# Mutational analysis of a minibinder against a Streptomyces TraR/DksA family transcriptional regulator

Target sequence: MALNTARVGSPEERTGVHQARRRLELEREVRLAQLDALNEAEPTADGVLVSQKNTVRRALIGIDKALARLNDGVYGTCRNCAQPFHAAQLEVRPLTRYCVTCQQRTG

Starting binder sequence: SRRRRELIRELRSLYRSFKRRNPGKLGSRRARRARNFYRAISRAAEGGFVSVAMEALAVFVILVS

A model of the two together, with the target as the first chain:
């Protein structure tokens, strides 16, 4: 099976994009299953379930934004200088948009 | 991998306990949603995404208690 790599940069970037997409899709799957299970739980007066649902909804928004960047071909690159991030950096902060240098300039 | 194996072991233990406490109800919507959540956490842990799985495990404990 041939992967379509014509639309991405170096082999390391293509591998990193594939792994990042798989991670985001798995996390999305977990968060959707979590929300679905929370919706079947008995209501409580203490609001713990409401707080958990809101946390999950916010996570899904962040995941969807990251997936949109993947679809646009800009995931894993700095929005200011366009340099690709190291794969280790994306493992720690998969939603990062700016490299360390550019973030220090704004920061 | 050791943290991953420990997570998966704990997850299985929680799910088995949930099933033991709810005999005859394993076809219910609640039980099916718990099974789906269990499976999703397991897939994330097997894929090496331990932090995602750990956060979800904490919620799973609440739901199956």
């Amino acid at each position: 099976m041939a992967l379509n790599t014509a639309r991405v940069g170096s082999p390391e970037e293509r591998t990193g994009v594939h792994q990042a997409r798989r991670r985001l899709e798995l996390e999305r799957e977990v968060r959707l299953a979590q929300l679905d299970a929370l919706n079947e739980a008995e209501p409580t007066a203490d609001g713990v379930l409401v707080s958990q649902k809101n946390t999950v909804r916010r996570a899904l928004i962040g995941i969807d934004k990251a997936l949109a960047r993947l679809n646009d071909g800009v995931y894993g690159t700095c929005r200011n200088c366009a340099q690709p991030f190291h794969a280790a950096q994306l493992e720690v902060r998969p939603l990062t948009r700016y490299c360390v240098t550019c973030q220090q300039r704004t920061g | 991998s050791r943290r991953r194996r420990e997570l998966i072991r704990e997850l299985r233990s929680l799910y088995r306990s949930f099933k033991r406490r709810n005999p005859g109800k394993l076809g219910s919507r609640r039980a099916r949603r718990a099974r789906n959540f269990y499976r999703a956490i397991s897939r994330a842990a097997e894929g090496g995404f331990v932090s995602v799985a750990m956060e979800a495990l904490a919620v799973f404990v609440i739901l199956v208690s």

None of these binders has been made or assayed, so every structure and every effect on binding is a prediction.

## Helix 2, helix 3 and the connecting loop

The first mutant puts asparagine in place of Ser1 and leucine in place of Arg43 in the starting binder, and the modelled interaction gets much weaker. Ser1, at the binder's N terminus, has no lasting contact with the target, whereas Arg43 in helix 2 forms a salt bridge with target Glu29. Leucine cannot pair with that charge, but the mutant has no reliable placement on the target, and neither mutation is isolated. The starting binder remains the parent sequence, the best design so far and the basis for the next mutant.

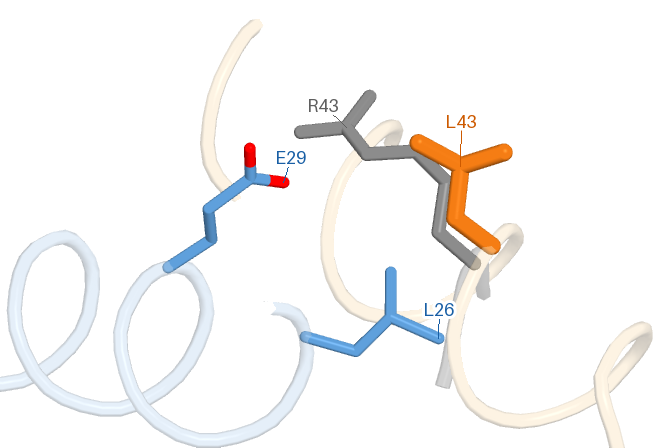
Leucine (orange) in place of binder Arg43 (gray), with target Leu26 and Glu29 in blue. In every panel, a dashed line is a polar contact in that particular model; the text counts only contacts that most of the models share.

With phenylalanine in place of Arg33 and histidine in place of Arg43, the modelled interaction is far weaker. In the parent sequence, these helix 2 arginines face an acidic stretch: Arg33 lies against target Asp36, Ala37 and Glu40, and Arg43 pairs with target Glu29. Removing positive charge here may be costly, although the mutant's position is too uncertain to show new contacts.

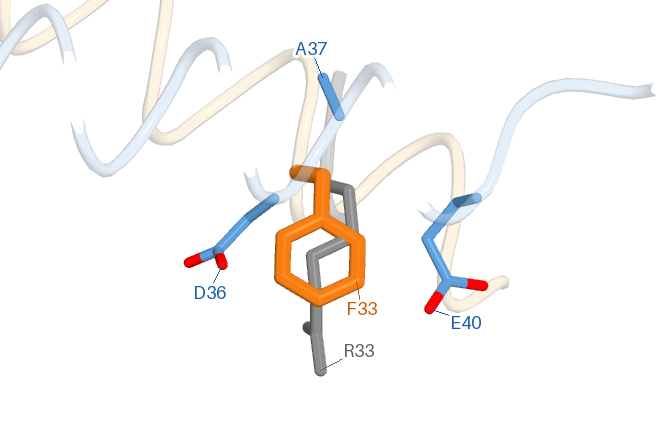
Phenylalanine in place of binder Arg33, with target Asp36, Ala37 and Glu40.

Histidine in place of Val52 and phenylalanine in place of Leu63 greatly weaken the modelled interaction. Both sites are in helix 3, where Val52 meets target Glu27 and Val30, and Leu63 meets target Ala37 and Leu38. No dependable binding arrangement emerges, perhaps because rigid rings fit poorly where smaller aliphatic side chains sit.

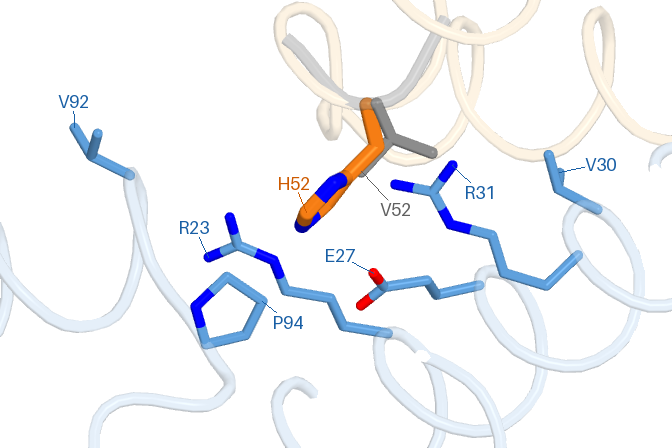
Histidine in place of binder Val52, with target residues including Arg23, Glu27, Val30 and Arg31.

A mutant with alanine in place of Phe37 and lysine in place of Leu63 has a much weaker modelled interaction. Binder Phe37, in helix 2, covers target Ala33, Gln34 and Ala37, next to the patch under binder Leu63. The mutations remove the ring and bring a charge to a largely nonpolar surface. Either could explain why the mutant cannot be placed with confidence.

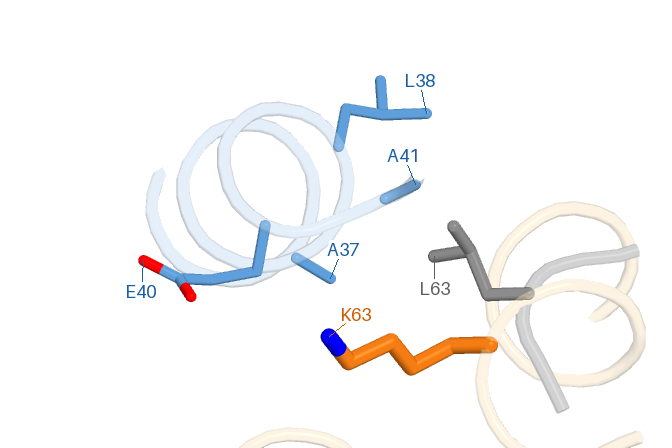
Lysine in place of binder Leu63, with target Ala37, Leu38, Glu40 and Ala41.

With lysine in place of Arg33 and methionine in place of Phe49, the modelled interaction gets stronger. Lys33 keeps the arginine's contacts with target Asp36, Ala37 and Glu40 and adds a salt bridge to that aspartate. In the binder's loop, Met49 rests against target Arg23 and Leu26, as phenylalanine does. The new salt bridge is a plausible reason for the gain, but the flexible methionine may also contribute. Both mutations enter the parent sequence.

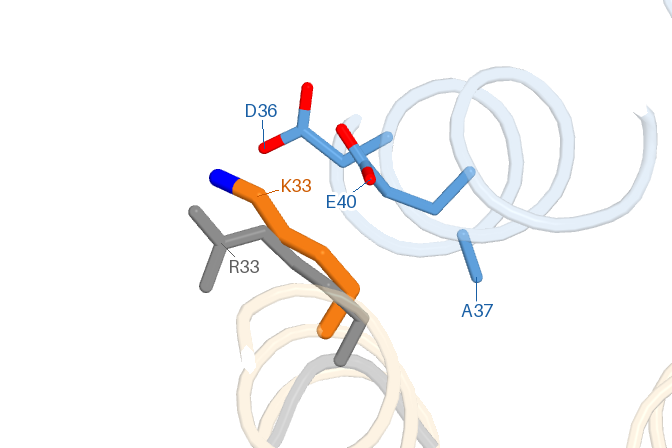
Lysine in place of binder Arg33, with target Asp36, Ala37 and Glu40.

## The target helix from Arg22 to Glu40

Proline in place of binder Arg43, together with methionine in place of Leu63, makes the modelled interaction far weaker. Pro43 touches target Leu26 but gives up the packing and salt bridge with target Glu29. Met63 keeps target Ala37 and loses target Leu38, while binder Arg29 no longer lies against target Glu40. Proline also lacks the backbone amide hydrogen that a helix uses, so it may distort helix 2.

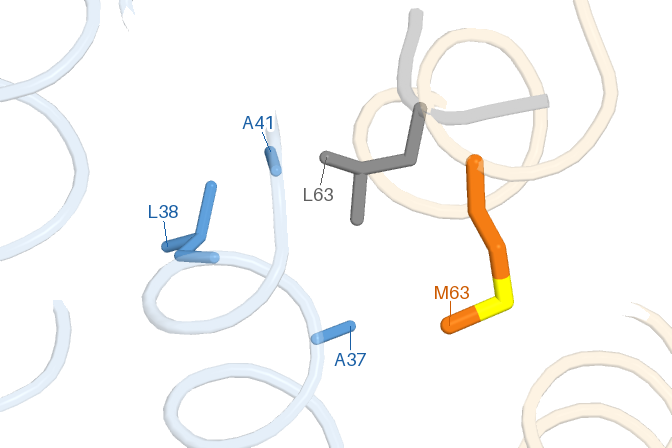
Methionine in place of binder Leu63, with target Ala37, Leu38 and Ala41.

Lysine in place of Arg30 and serine in place of Ala56 leave the modelled interaction essentially unchanged. Either basic residue at binder position 30 only grazes target Glu40. In helix 3, Ala56 has marginal contact with target Val30 and Gln34, and serine adds a hydrogen bond to target Arg31. That bond may only repay the cost of taking the hydroxyl out of water. Neither mutation is kept.

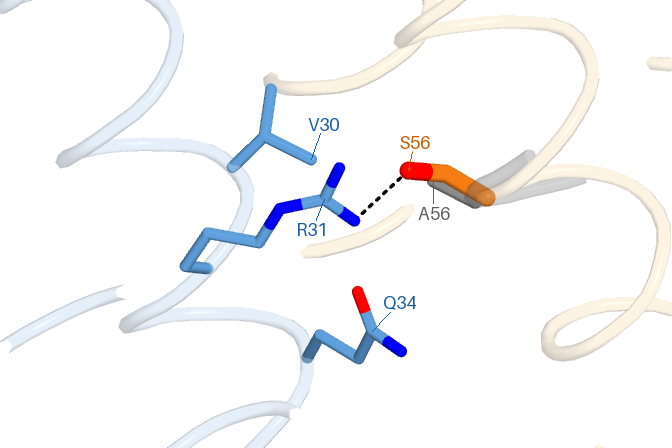
Serine in place of binder Ala56, with target Val30, Arg31 and Gln34.

When helix 2 carries glutamine in place of Phe37 and leucine in place of Ala44, the modelled interaction weakens sharply. Gln37 hydrogen-bonds to the backbone of target Val30 and still meets target Ala33, but loses the ring's packing against target Gln34 and Ala37. Leu44 reaches target Leu26, Glu27 and Val30, where alanine only brushes the valine. The binder shifts, costing its Lys33 the packing with target Asp36 and Glu40, and its Arg29 the packing with that same glutamate. These losses appear to outweigh the new contacts.

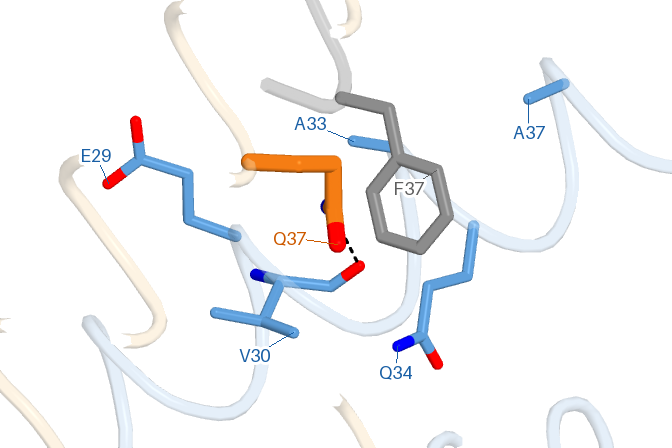
Glutamine in place of binder Phe37, with target Glu29, Val30, Ala33, Gln34 and Ala37.

Asparagine in place of Ala40 and alanine in place of Gly47 strengthen the modelled interaction. Asn40, in helix 2, sits against target Glu29 and Val30, as alanine does. At the end of that helix, Ala47 trades the glycine's backbone hydrogen bond to target Arg22 for faint contact with target Arg23 and Leu26. Elsewhere, binder Arg43, Met49 and Leu63 gain packing with target Leu26, Glu27 and Glu40, respectively. Binder Arg29 loses its packing with target Glu40, and binder Arg43 loses its salt bridge to target Glu29, which therefore seems dispensable. Better overall seating or alanine's preference for helices could explain the gain. Both mutations join the parent sequence.

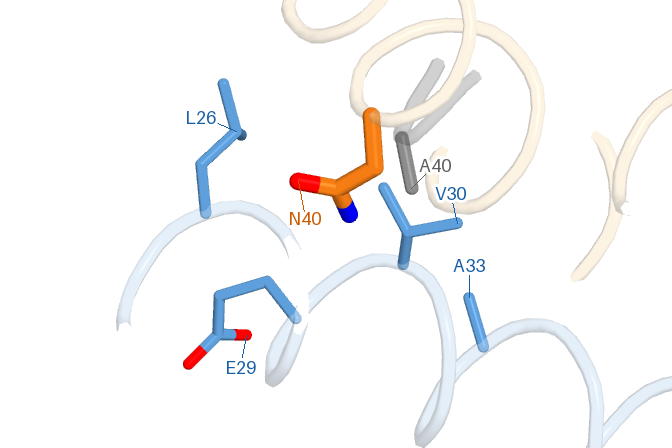
Asparagine in place of binder Ala40, with target Leu26, Glu29, Val30 and Ala33.

## The salt bridges and neighbouring side chains

With tyrosine in place of Lys33 and glycine in place of Glu55, the modelled interaction becomes much weaker. Tyr33 still lies along target Asp36 and Glu40 but cannot form the salt bridge that lysine now makes with the glutamate. Gly55, in helix 3, loses the salt bridge to target Arg31 and only skims target Gln34. Binder Leu63 also parts from target Glu40. The lost charge pairs are a likely cause, and glycine may loosen the helix too.

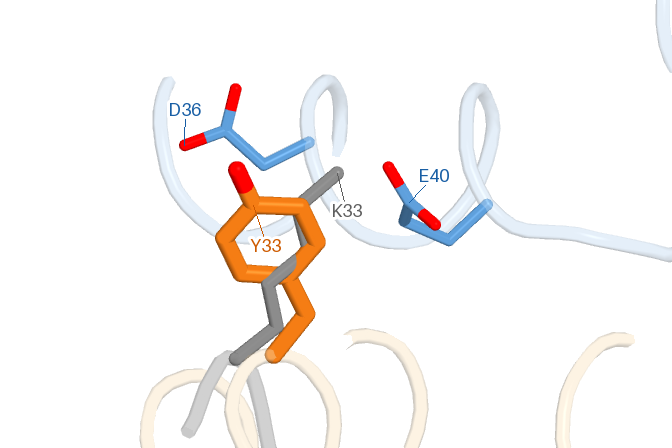
Tyrosine in place of binder Lys33, with target Asp36 and Glu40.

Histidine in place of Met49 and methionine in place of Val59 give a far weaker modelled interaction. In the loop, His49 keeps target Arg23 and Leu26 but loses target Glu27. In helix 3, Met59 keeps target Gln34 but exchanges target Leu38 for Gln52. Binder Arg29, Lys33 and Asn40 gain contact with target Glu40, Ala37 and Ala33, respectively, while binder Leu63 loses target Glu40. Poorer nonpolar packing may matter, but these mixed changes do not clearly explain so large a drop.

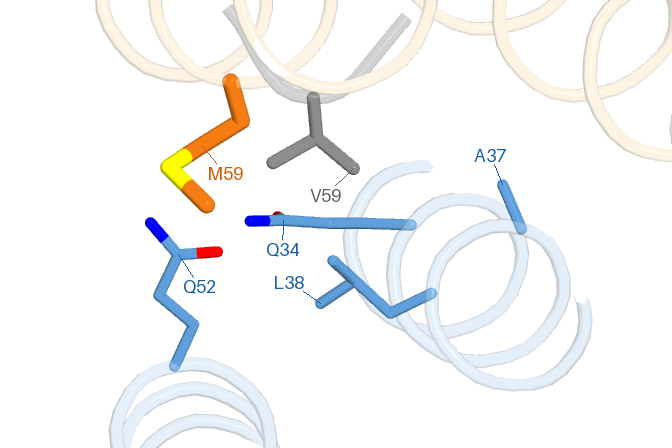
Methionine in place of binder Val59, with target Gln34, Ala37, Leu38 and Gln52.

For the mutant with alanine in place of Lys33 and leucine in place of Phe37, the modelled interaction stays about level. Binder Ala33 touches target Glu40 without a salt bridge and no longer reaches target Asp36. Binder Leu37 covers target Ala33 and Gln34, though not target Ala37. Gains elsewhere may compensate: binder Arg29 meets target Glu40, binder Asn40 meets target Ala33, and binder Arg43 regains its salt bridge to target Glu29. The parent sequence is retained.

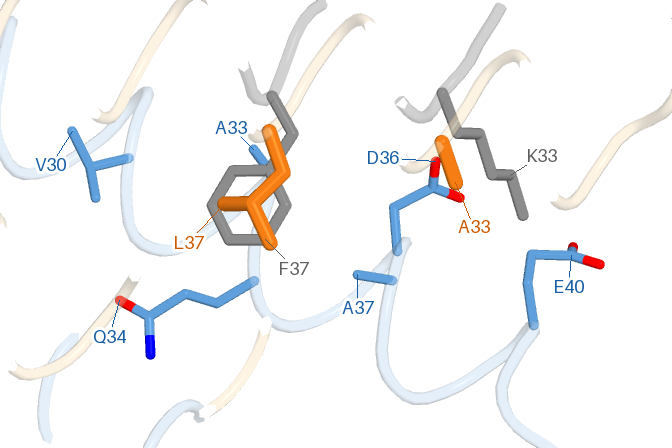
Leucine in place of binder Phe37 and alanine in place of binder Lys33, with target Val30, Ala33, Gln34, Asp36, Ala37 and Glu40.

Putting glycine in place of Lys33 and phenylalanine in place of Glu55 weakens the modelled interaction greatly. Neither new residue can maintain the salt bridges to target Glu40 and Arg31, and the mutant has no well-defined position on the target. As with the tyrosine and glycine pair, the result suggests that losing both charges together is poorly tolerated.

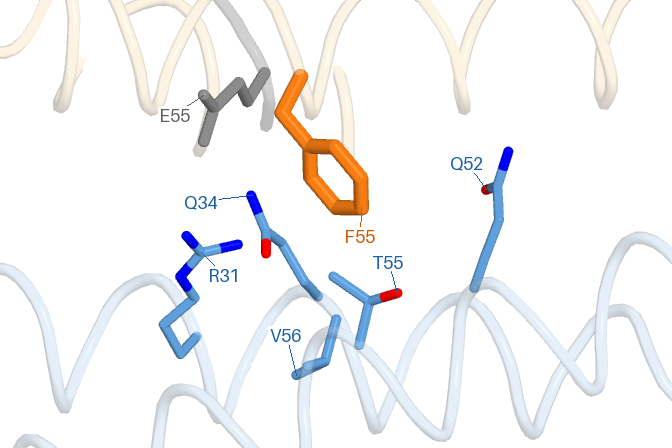
Phenylalanine in place of binder Glu55, with target Arg31, Gln34, Gln52, Thr55 and Val56.

## The surface around target Leu26, Val30 and Ala33

With isoleucine in place of Ala44 and proline in place of Ile62, the modelled interaction gets far weaker. Binder Ala44 now rests on target Leu26, and isoleucine extends that contact to target Glu27 and Val30. Binder Ile62 lightly touches target Ala41 and Gln52, whereas Pro62 makes no consistent contact. Binder Met49, Val52 and Leu63 lose their packing with target Leu26, Val30 and Ala37, respectively. Proline may disrupt helix 3, or isoleucine may crowd its neighbours; this mutant cannot separate the two.

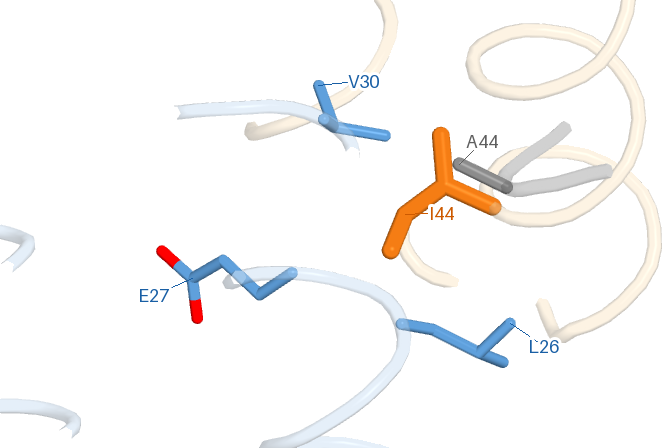
Isoleucine in place of binder Ala44, with target Leu26, Glu27 and Val30.

Combining glutamine in place of Phe37 with tryptophan in place of Arg43 leaves the modelled interaction much weaker. In the parent sequence, Phe37 covers target Ala33, Gln34 and Ala37, and Arg43 leans on target Leu26. The mutant's structure on the target is too uncertain to interpret. Both mutants with Gln37 fare badly, which suggests a preference for a nonpolar residue there, although the bulky tryptophan could also be responsible here.

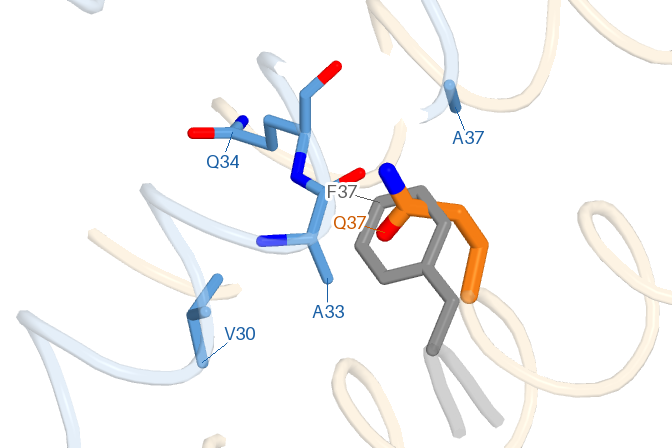
Glutamine in place of binder Phe37, with target Val30, Ala33, Gln34 and Ala37.

Leucine in place of Phe37 and valine in place of Ala44 make the modelled interaction stronger. Leu37 holds target Ala33 and Gln34 while giving up target Ala37, and Val44 keeps target Leu26 and adds target Val30. In helix 3, binder Ala56 and Ile62 settle against target Gln34 and Leu49, respectively, although binder Val52 loses target Val30. A smaller side chain at one site and a larger one at the other may seat both helices better. Neither mutation is tested alone, and both are carried forward.

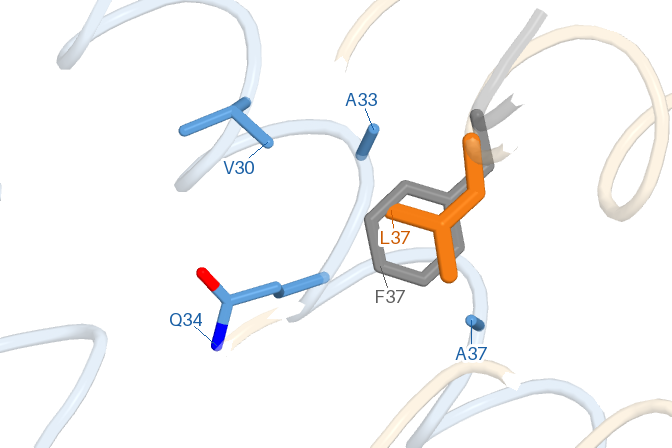
Leucine in place of binder Phe37, with target Val30, Ala33, Gln34 and Ala37.

## The whole interface

This last mutant is the best design overall, with a confidently predicted interface and a modelled interaction far stronger than that of the starting binder. Its accumulated mutations give it Lys33, Leu37, Asn40, Val44, Ala47 and Met49.

Final binder sequence: SRRRRELIRELRSLYRSFKRRNPGKLGSRRARKARNLYRNISRVAEAGMVSVAMEALAVFVILVS

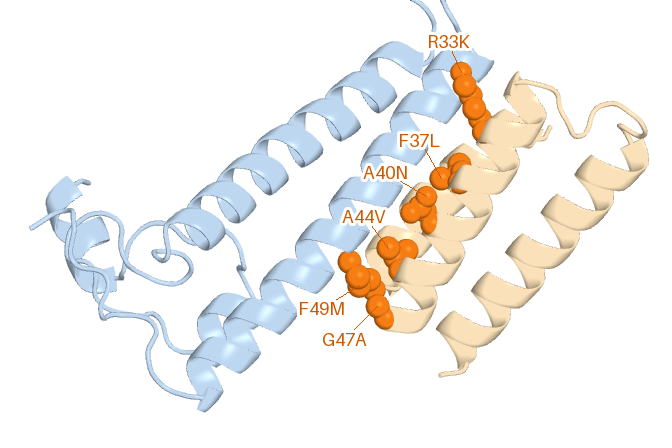
The final complex, with the target in pale blue, the binder in pale orange and side chains that differ from the start as orange spheres.

The predictions favor a strip of moderately sized nonpolar side chains along the target helix. From helix 2, binder Leu37 covers target Ala33 and Gln34, and binder Val44 covers target Leu26 and Val30, with room between them for binder Asn40 beside target Glu29. The loop's Met49 lies across target Arg23, Leu26 and Glu27. Helix 3 contributes Val52, Ala56, Val59, Ile62 and Leu63, which together meet target Glu27, Gln34, Ala37, Leu38, Glu40 and Leu49.

Around this strip, the predictions favor complementary charges: binder Lys33 toward target Asp36 and Glu40, binder Arg29 toward target Glu40, and binder Glu55 toward target Arg31. Alanine at binder position 33 is tolerated alongside Leu37, so that charge seems not to be essential. Every mutant that replaces binder Arg43 fares badly, yet the contacts do not explain why: in the final design it rests on target Leu26, close to the like charge of target Arg22.

The predictions disfavor proline within the binder's helices, glutamine or alanine at its position 37, aromatic rings at its positions 33, 52 or 63, lysine at 63, and the joint loss of Lys33 and Glu55. Each of these cautions comes from paired mutations, so the share of any single residue remains an inference.